A glutamine on one of the target's loops is the hub of this site, met by both CDR2 and CDR3 of the starting nanobody. Beside it lies a largely hydrophobic patch of strand and loop residues. The target is a peptidase S12 Pab87-related C-terminal domain-containing protein from Niastella yeongjuensis.

Target sequence: MLYGKPYKLPIDVPVDSLLLKKYVGHYVFTPTFSMDITVEEGKLVAQPVGQPKTVMLAEKDNYFCALEKDACLEFLINETGSCNEAVLHQGSSEHHGKRQ

Starting nanobody: QVQLQESGGGLVQPGGSLRLSCAASGRTFSDYVMSWFRQAPGKEREFVATAYLDNGRTFYADSVQGRFTVSRDNAKNTVYLQMNSLKPEDTAVYYCAIGRLRGFIPEYLYWGQGTQVTVSS

Computed backbone of the complex, before any changes:
């Protein structure tokens, strides 16, 4: 029910498949927390250690959010066009992950 | 406030099995997870396995996948870690922890004291 309660609609914009492939990898955020990023059926998929796969919805080319979790991933493209770092946003926190 | 007590550790030969228990006392919530960690001497604590309290889903580190199994007894508020085909590299103090999982990174709120598992000839 949209009009009875404030409610953010999901955003999932198309992202170029070559760009999605640049984000694939294993990212380490802390000594006890890491995640794998893959592309499955044209969608970015995150699998945090010890958790199920989560389909990520694109707000823009480098920024993806989970529908059912308080988590967004911001992928950082360096000057050579490679992605070696991602920022995990959850709540008011930012956690930097290095691609392995 | 939640208190955690691990039990079931011990000495076992390679290829053997052990079953660890983690009993929780106090109030838990559906958005909590119960996780197993382990720490060998001189190494950082590492993730082993997780059980979700809301639906009983379980997940494992690659190093233990297929050998370890997590299960729950809701009536006892207890999580078990069945460890099969044990290897010397599984030797560690095993810790139980409860975390809140709203995003991807769990906030681990409560930890047990640990139980020693030793896999040796």
């Amino acid at each position: 029910m949209l009009y009875g309660k404030p409610y953010k609609l999901p955003i999932d914009v198309p992202v170029d498949s070559l760009l999605l492939k640049k984000y694939v990898g294993h990212y380490v955020f802390t000594p006890t927390f890491s995640m794998d990023i893959t592309v499955e059926e044209g969608k970015l998929v995150a699998q945090p250690v010890g958790q199920p796969k989560t389909v990520m919805l694109a707000e823009k080319d480098n920024y993806f959010c989970a529908l059912e979790k308080d988590a967004c991933l911001e992928f950082l493209i360096n000057e050579t066009g490679s992605c070696n770092e991602a920022v995990l946003h959850q709540g008011s926190s930012e956690h930097h992950g290095k691609r392995q | 406030q939640v208190q955690l007590q691990e039990s079931g550790g011990g000495l076992v030969q390679p290829g053997g099995s052990l079953r660890l228990s983690c009993a929780a006392s106090g109030r838990t919530f559906s958005d909590y997870v119960m996780s197993w960690f382990r720490q060998a001497p001189g190494k950082e604590r590492e993730f082993v396995a997780t059980a979700y309290l809301d639906n009983g889903r379980t997940f494992y580190a690659d190093s233990v996948q297929g050998r370890f199994t997590v299960s729950r007894d809701n009536a006892k508020n207890t999580v078990y870690l069945q460890m099969n085909s044990l290897k010397p590299e599984d030797t560690a103090v095993y810790y139980c922890a409860i975390g809140r999982l709203r995003g991807f990174i769990p906030e681990y709120l409560y930890w047990g004291q640990g139980t020693q598992v030793t896999v040796s000839s």

All structures and binding effects here are predicted by computer, not measured in a laboratory. Numbering is sequential along each chain, with no antibody scheme. Each design is built on and compared with the current lead, initially the starting nanobody.

Is the L101Y design going to bind the target worse?

Prediction: Yes, worse. Leu101 in CDR3 rests against that hub, target Gln51. With tyrosine, no reliable binding arrangement emerges, perhaps because the ring fits poorly where the leucine sits.

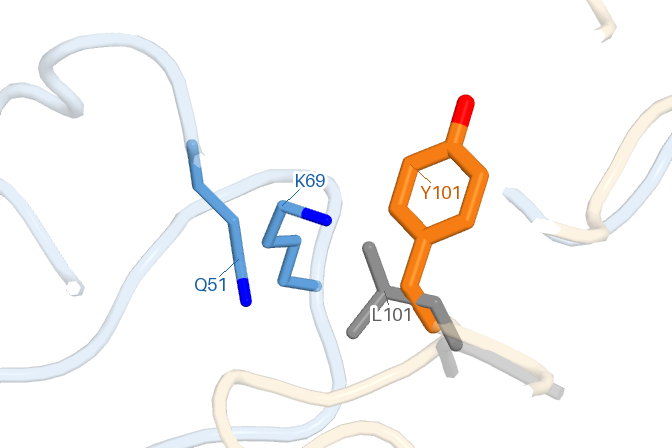
L101Y, with the old side chain gray, the new one orange, and target Gln51 and Lys69 blue. Throughout, dashed lines are the polar contacts of just the one model drawn; only those that persist from model to model count as bonds in the text.

Might the design with Y52R and F104D be expected to bind more poorly?

Prediction: Yes, far poorer binding is expected. Tyr52 in CDR2 lies against target Pro52, while Phe104 in CDR3 covers the hydrophobic patch, including target Phe33, Met35, Pro48, Met56 and Leu88. The new design cannot be placed reliably. Burying aspartate's charge is probably costly, though either change could contribute.

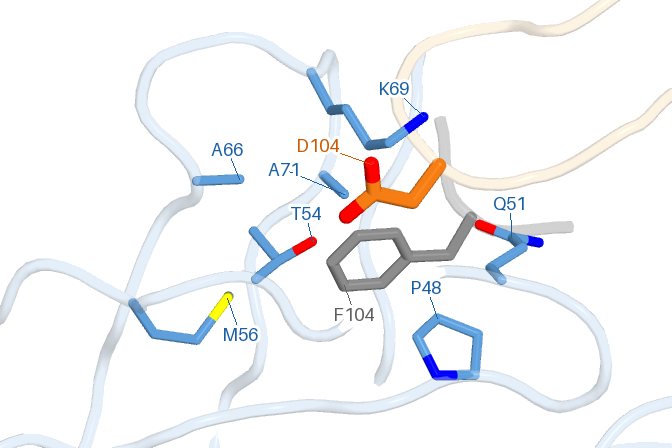
F104D overlaid on the earlier pose, with target Pro48, Thr54, Met56 and Ala71.

Before I order F59W with G103L, does the pair hurt binding?

Prediction: Yes, binding suffers. Phe59 in CDR2 sits against target Gly50, Gln51 and Pro52, and Gly103 in CDR3 skims target Lys69, Asp70 and Ala71. Both changes add bulk, so crowding is plausible, but the new contacts are uncertain.

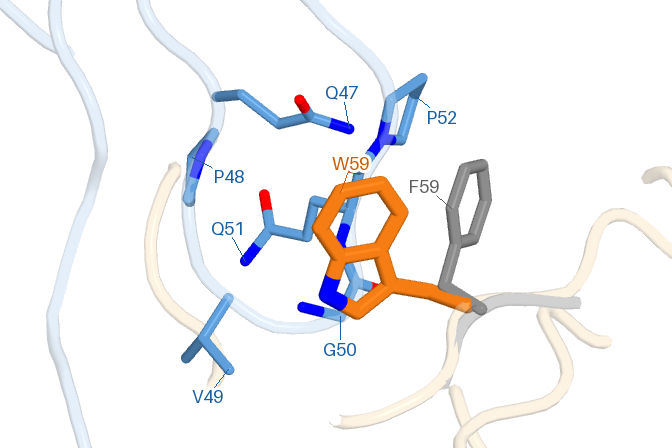
F59W overlaid on the earlier pose, beside target Gln47 through Pro52.

Is F104L going to weaken binding?

Prediction: No, it should strengthen it, and this design becomes the current lead. Leucine gives up target Phe33, Ala46 and Lys69 but keeps Met35, Pro48, Thr54, Met56, Ala71 and Leu88. Its backbone still hydrogen-bonds to target Gln51 and Gln90. A smaller hydrophobic side chain may settle into the patch more comfortably.

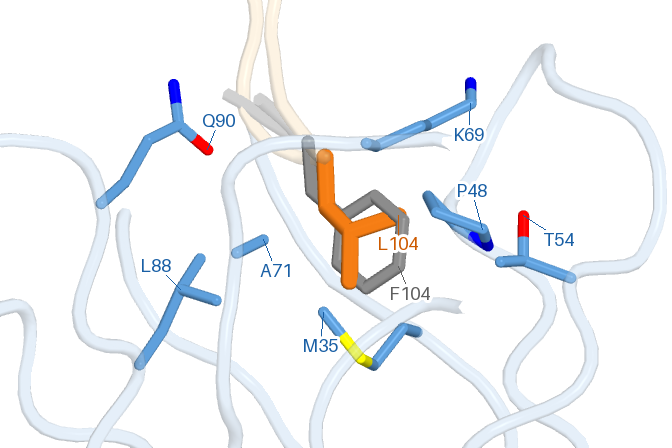
F104L among target Met35, Pro48, Thr54, Ala71 and Leu88.

Might the G103T design bind more poorly?

Prediction: Yes, much more poorly. The binder's Gly103 only brushes the target, yet threonine leaves no dependable model of the complex. The loop may need glycine's small size or its freedom to adopt unusual backbone angles.

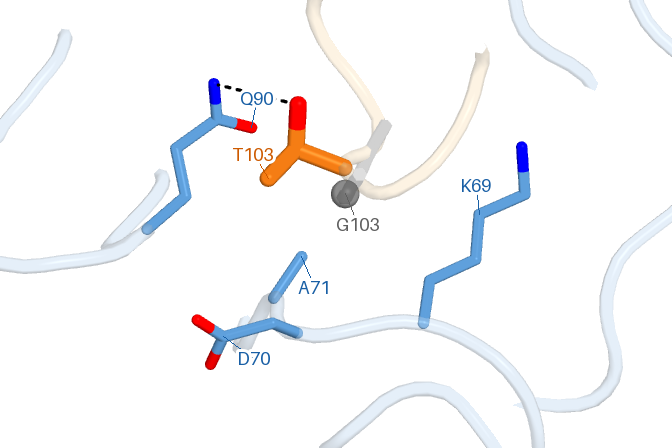
G103T beside target Lys69, Asp70, Ala71 and Gln90.

Before V33I goes on the order sheet, does it hurt binding?

Prediction: No, it actually helps, and V33I joins the current lead. Neither side chain at this CDR1 position makes lasting contact with the target, and binder Thr50 loses its contact with target Gly50. The contacts do not explain the gain.

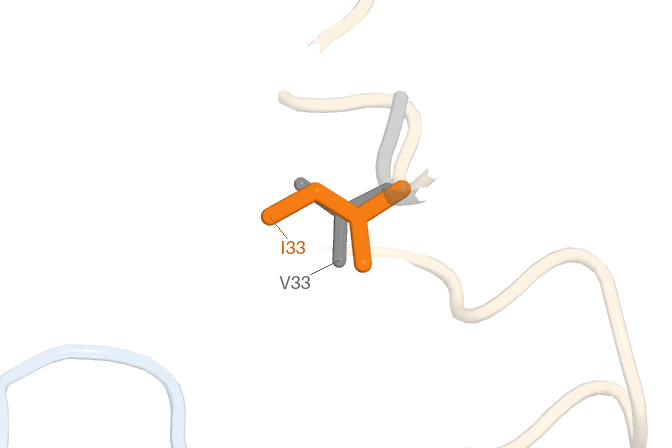
V33I, with no target residue near enough to show.

Is the design with R102K and L104R going to bind worse?

Prediction: Yes, far worse. In the current lead, CDR3's Arg102 grazes target Lys69 and Asp70, while Leu104 occupies the hydrophobic patch. The altered binder finds no convincing placement. A charge in that patch is the likely problem, although this pair does not isolate it.

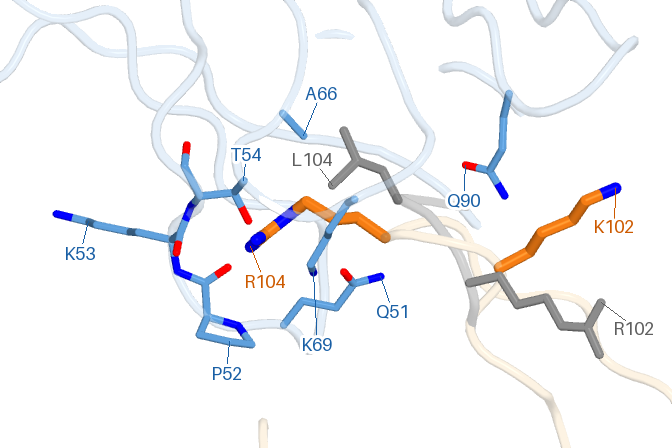
L104R and R102K overlaid on the earlier pose, with target Gln51, Thr54, Lys69 and Gln90.

Might F59L be expected to give poorer binding?

Prediction: Yes, poorer binding is expected. The binder's Phe59 ring spans target Gly50 to Pro52, whereas leucine scarcely reaches target Val49 and Gly50. Framework Phe47 also trades target Val49 and Gly50 for Thr32, suggesting that the ring at 59 helps set the nanobody's orientation.

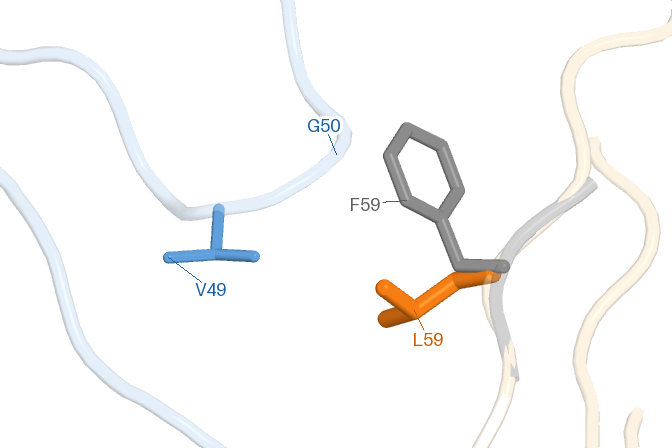
F59L near target Val49 and Gly50, with the old binder overlaid on the new pose.

Before I order R102K alone, tell me: does it hurt binding?

Prediction: No, it is essentially neutral, and the current lead keeps arginine. Both long, positive side chains make only glancing contact with target Lys69 and Asp70. This points to L104R as the damaging change in the earlier pair.

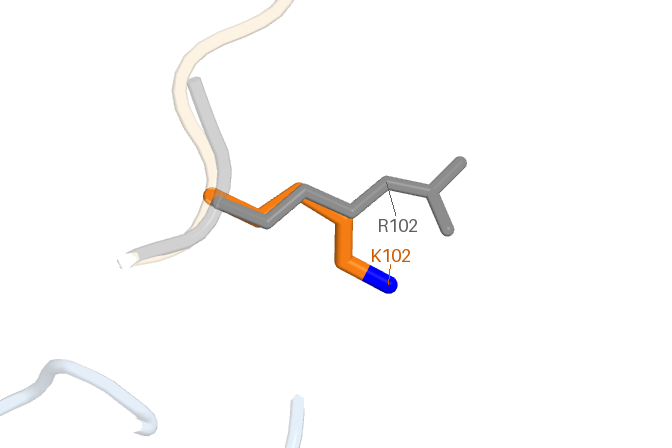
R102K, with no target residue close enough to draw.

Is the L101A design going to bind worse?

Prediction: Yes, worse. Alanine gains a backbone hydrogen bond to target Lys69 but loses leucine's contact with target Gln51. The new bond apparently cannot make up for the shortened side chain.

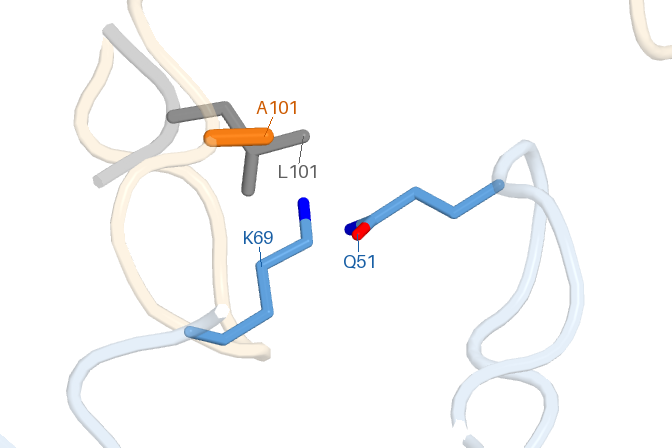
L101A with target Gln51 and Lys69.

Might L101M together with I105V bind more poorly?

Prediction: Yes, far more poorly. Met101 still meets target Gln51. In CDR3, Val105 keeps isoleucine's contacts with target Phe33, Leu88 and His95 and its backbone bond to target Gln90, which it now also leans against. Binder Leu104 loses target Met35, but these small shifts hardly explain so large a drop.

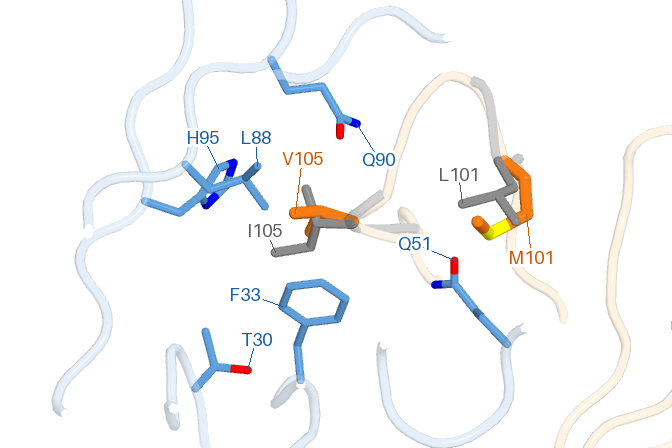
I105V and L101M with target Phe33, Gln51, Leu88, Gln90 and His95.

Before I order L101M by itself, does it hurt binding?

Prediction: Yes, binding suffers badly, even without I105V. Methionine touches target Gln51 as leucine does, so the contacts offer no explanation. With tyrosine and alanine also losing ground, leucine's particular size and branched shape may be what matters.

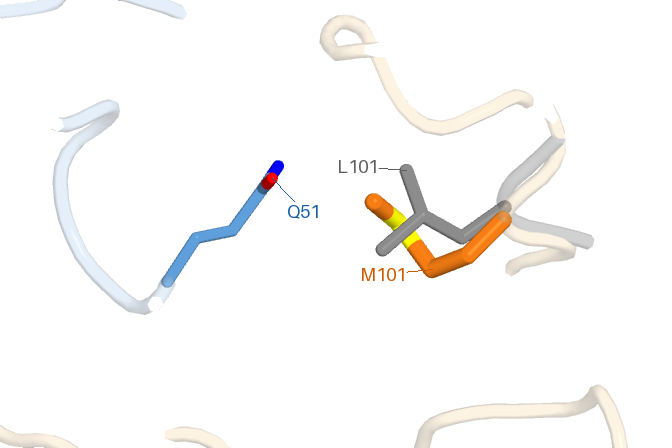
L101M beside target Gln51.

Is the design with R102P and I105Y going to bind worse?

Prediction: No, better, and both changes enter the current lead. Pro102 restores a backbone-to-backbone hydrogen bond with target Asp70 that arginine makes in the starting design. Tyr105 retains target Phe33, Leu88 and His95 and the bond to Gln90, while binder Leu104 loses target Met35. Proline may stiffen the loop and tyrosine may suit its aromatic neighbours, but the credit cannot be divided.

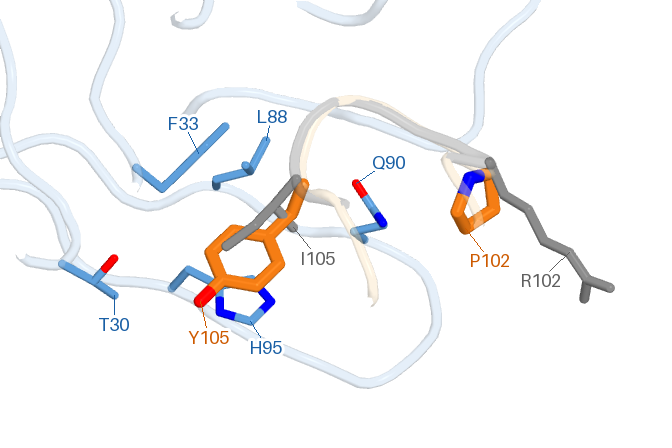
I105Y and R102P with target Phe33, Leu88, Gln90 and His95.

Might Y105N with P106W be expected to weaken binding?

Prediction: Yes, greatly. CDR3's Tyr105 and Pro106 both lie against target Phe33, and without them the binder's position is uncertain. Asparagine offers less hydrophobic surface, and tryptophan replaces a compact backbone constraint with bulk. Either could be responsible.

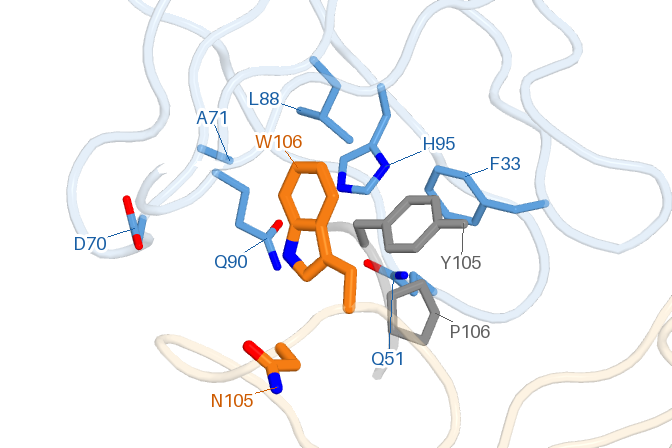
P106W and Y105N overlaid on the earlier pose, with target Phe33, Leu88, Gln90 and His95.

Before L104S and P106M go on the order sheet, do they hurt binding?

Prediction: Yes, severely. Binder Leu104 covers target Pro48, Met56, Ala71 and Leu88, and Pro106 meets target Phe33. No trustworthy complex emerges after the changes. Small, polar serine probably leaves the patch unfilled, and losing proline may loosen the loop.

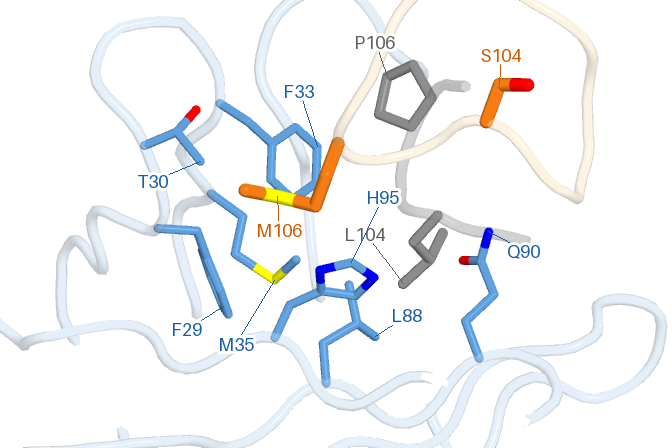
L104S and P106M overlaid on the earlier pose, with target Phe33, Met35 and Leu88.

Is the design with T28I and N55D going to bind worse?

Prediction: No, better, so the current lead takes both. Neither position 28 in CDR1 nor 55 in CDR2 holds a steady contact with the target, before or after. The gain is unexplained and belongs to the pair.

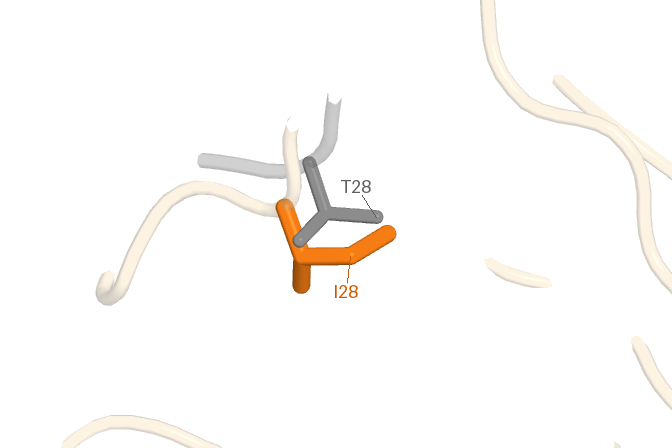
T28I, with no target residue near enough to appear.

Might F59R with P106A bind more poorly?

Prediction: Yes, much poorer binding is expected. The changes remove the binder's ring against target Gly50 to Pro52 and its proline against target Phe33. The new contacts cannot be modelled with confidence, but two separate supports may be weakened at once.

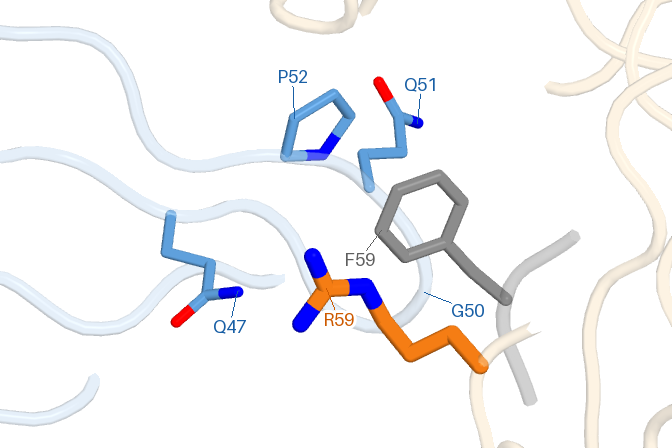
F59R with target Gln47, Gly50, Gln51 and Pro52.

Before I order R57Y, does it hurt binding?

Prediction: Yes, binding suffers greatly. Arg57 in CDR2 only brushes target Pro52. Tyrosine presses against that proline, but binder Tyr52 and Phe59 both lose contact with it, so the new ring seems to displace more useful partners.

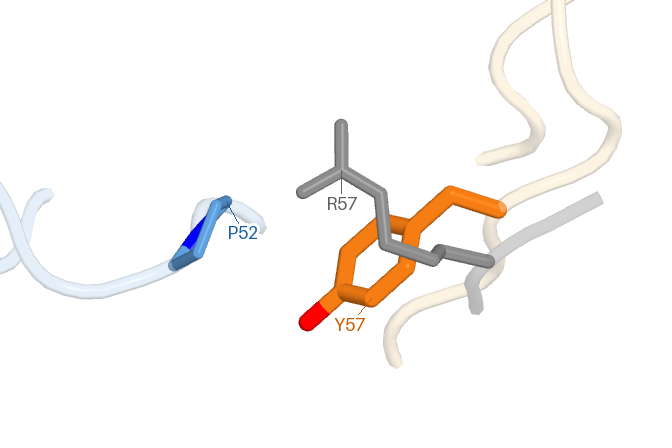
R57Y beside target Pro52.

The best design overall carries T28I, V33I, N55D, R102P, F104L and I105Y. It is predicted to bind far better than the starting nanobody, with a confidently modelled interface.

Final nanobody: QVQLQESGGGLVQPGGSLRLSCAASGRIFSDYIMSWFRQAPGKEREFVATAYLDDGRTFYADSVQGRFTVSRDNAKNTVYLQMNSLKPEDTAVYYCAIGRLPGLYPEYLYWGQGTQVTVSS

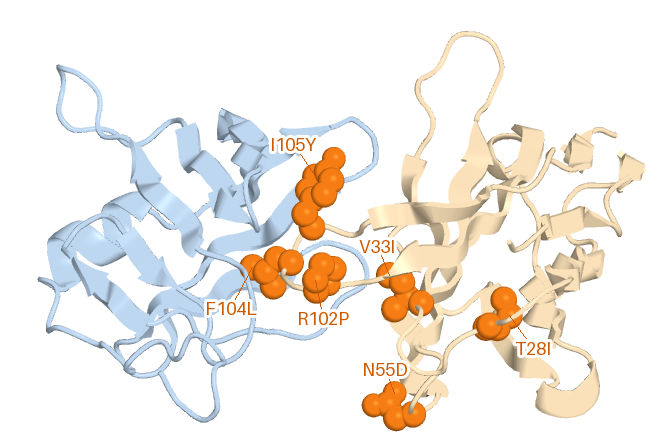
The final complex, with the target pale blue, the binder pale orange, and side chains that differ from the start as orange spheres.

What does this target want from a binder? The predictions favor a CDR3 that lays well-fitted, uncharged side chains on the hydrophobic patch while its backbone hydrogen-bonds to target Gln51, Asp70 and Gln90. In the binder, that means leucine at 101, glycine at 103 and leucine in preference to phenylalanine at 104. Pro102 and Tyr105 are favored as a pair. Pro106 is retained against target Phe33, though it is never changed alone.

Outside CDR3, the favored design keeps its Tyr52 and Phe59 rings on the target loop around Pro52. Framework Phe47 meets the same loop, and framework Phe37, Glu44 and Arg45 cover target Pro31 and Thr32. Binder Ile33, and Ile28 with Asp55, are predicted to help without steady contact.

The predictions disfavor designs with charged or small polar residues at binder position 104, added bulk at 103, the replacements tried at 59 and 101, or a competing ring at 57. They reward fit more than added contact, since a design can touch more at one position and still fare worse.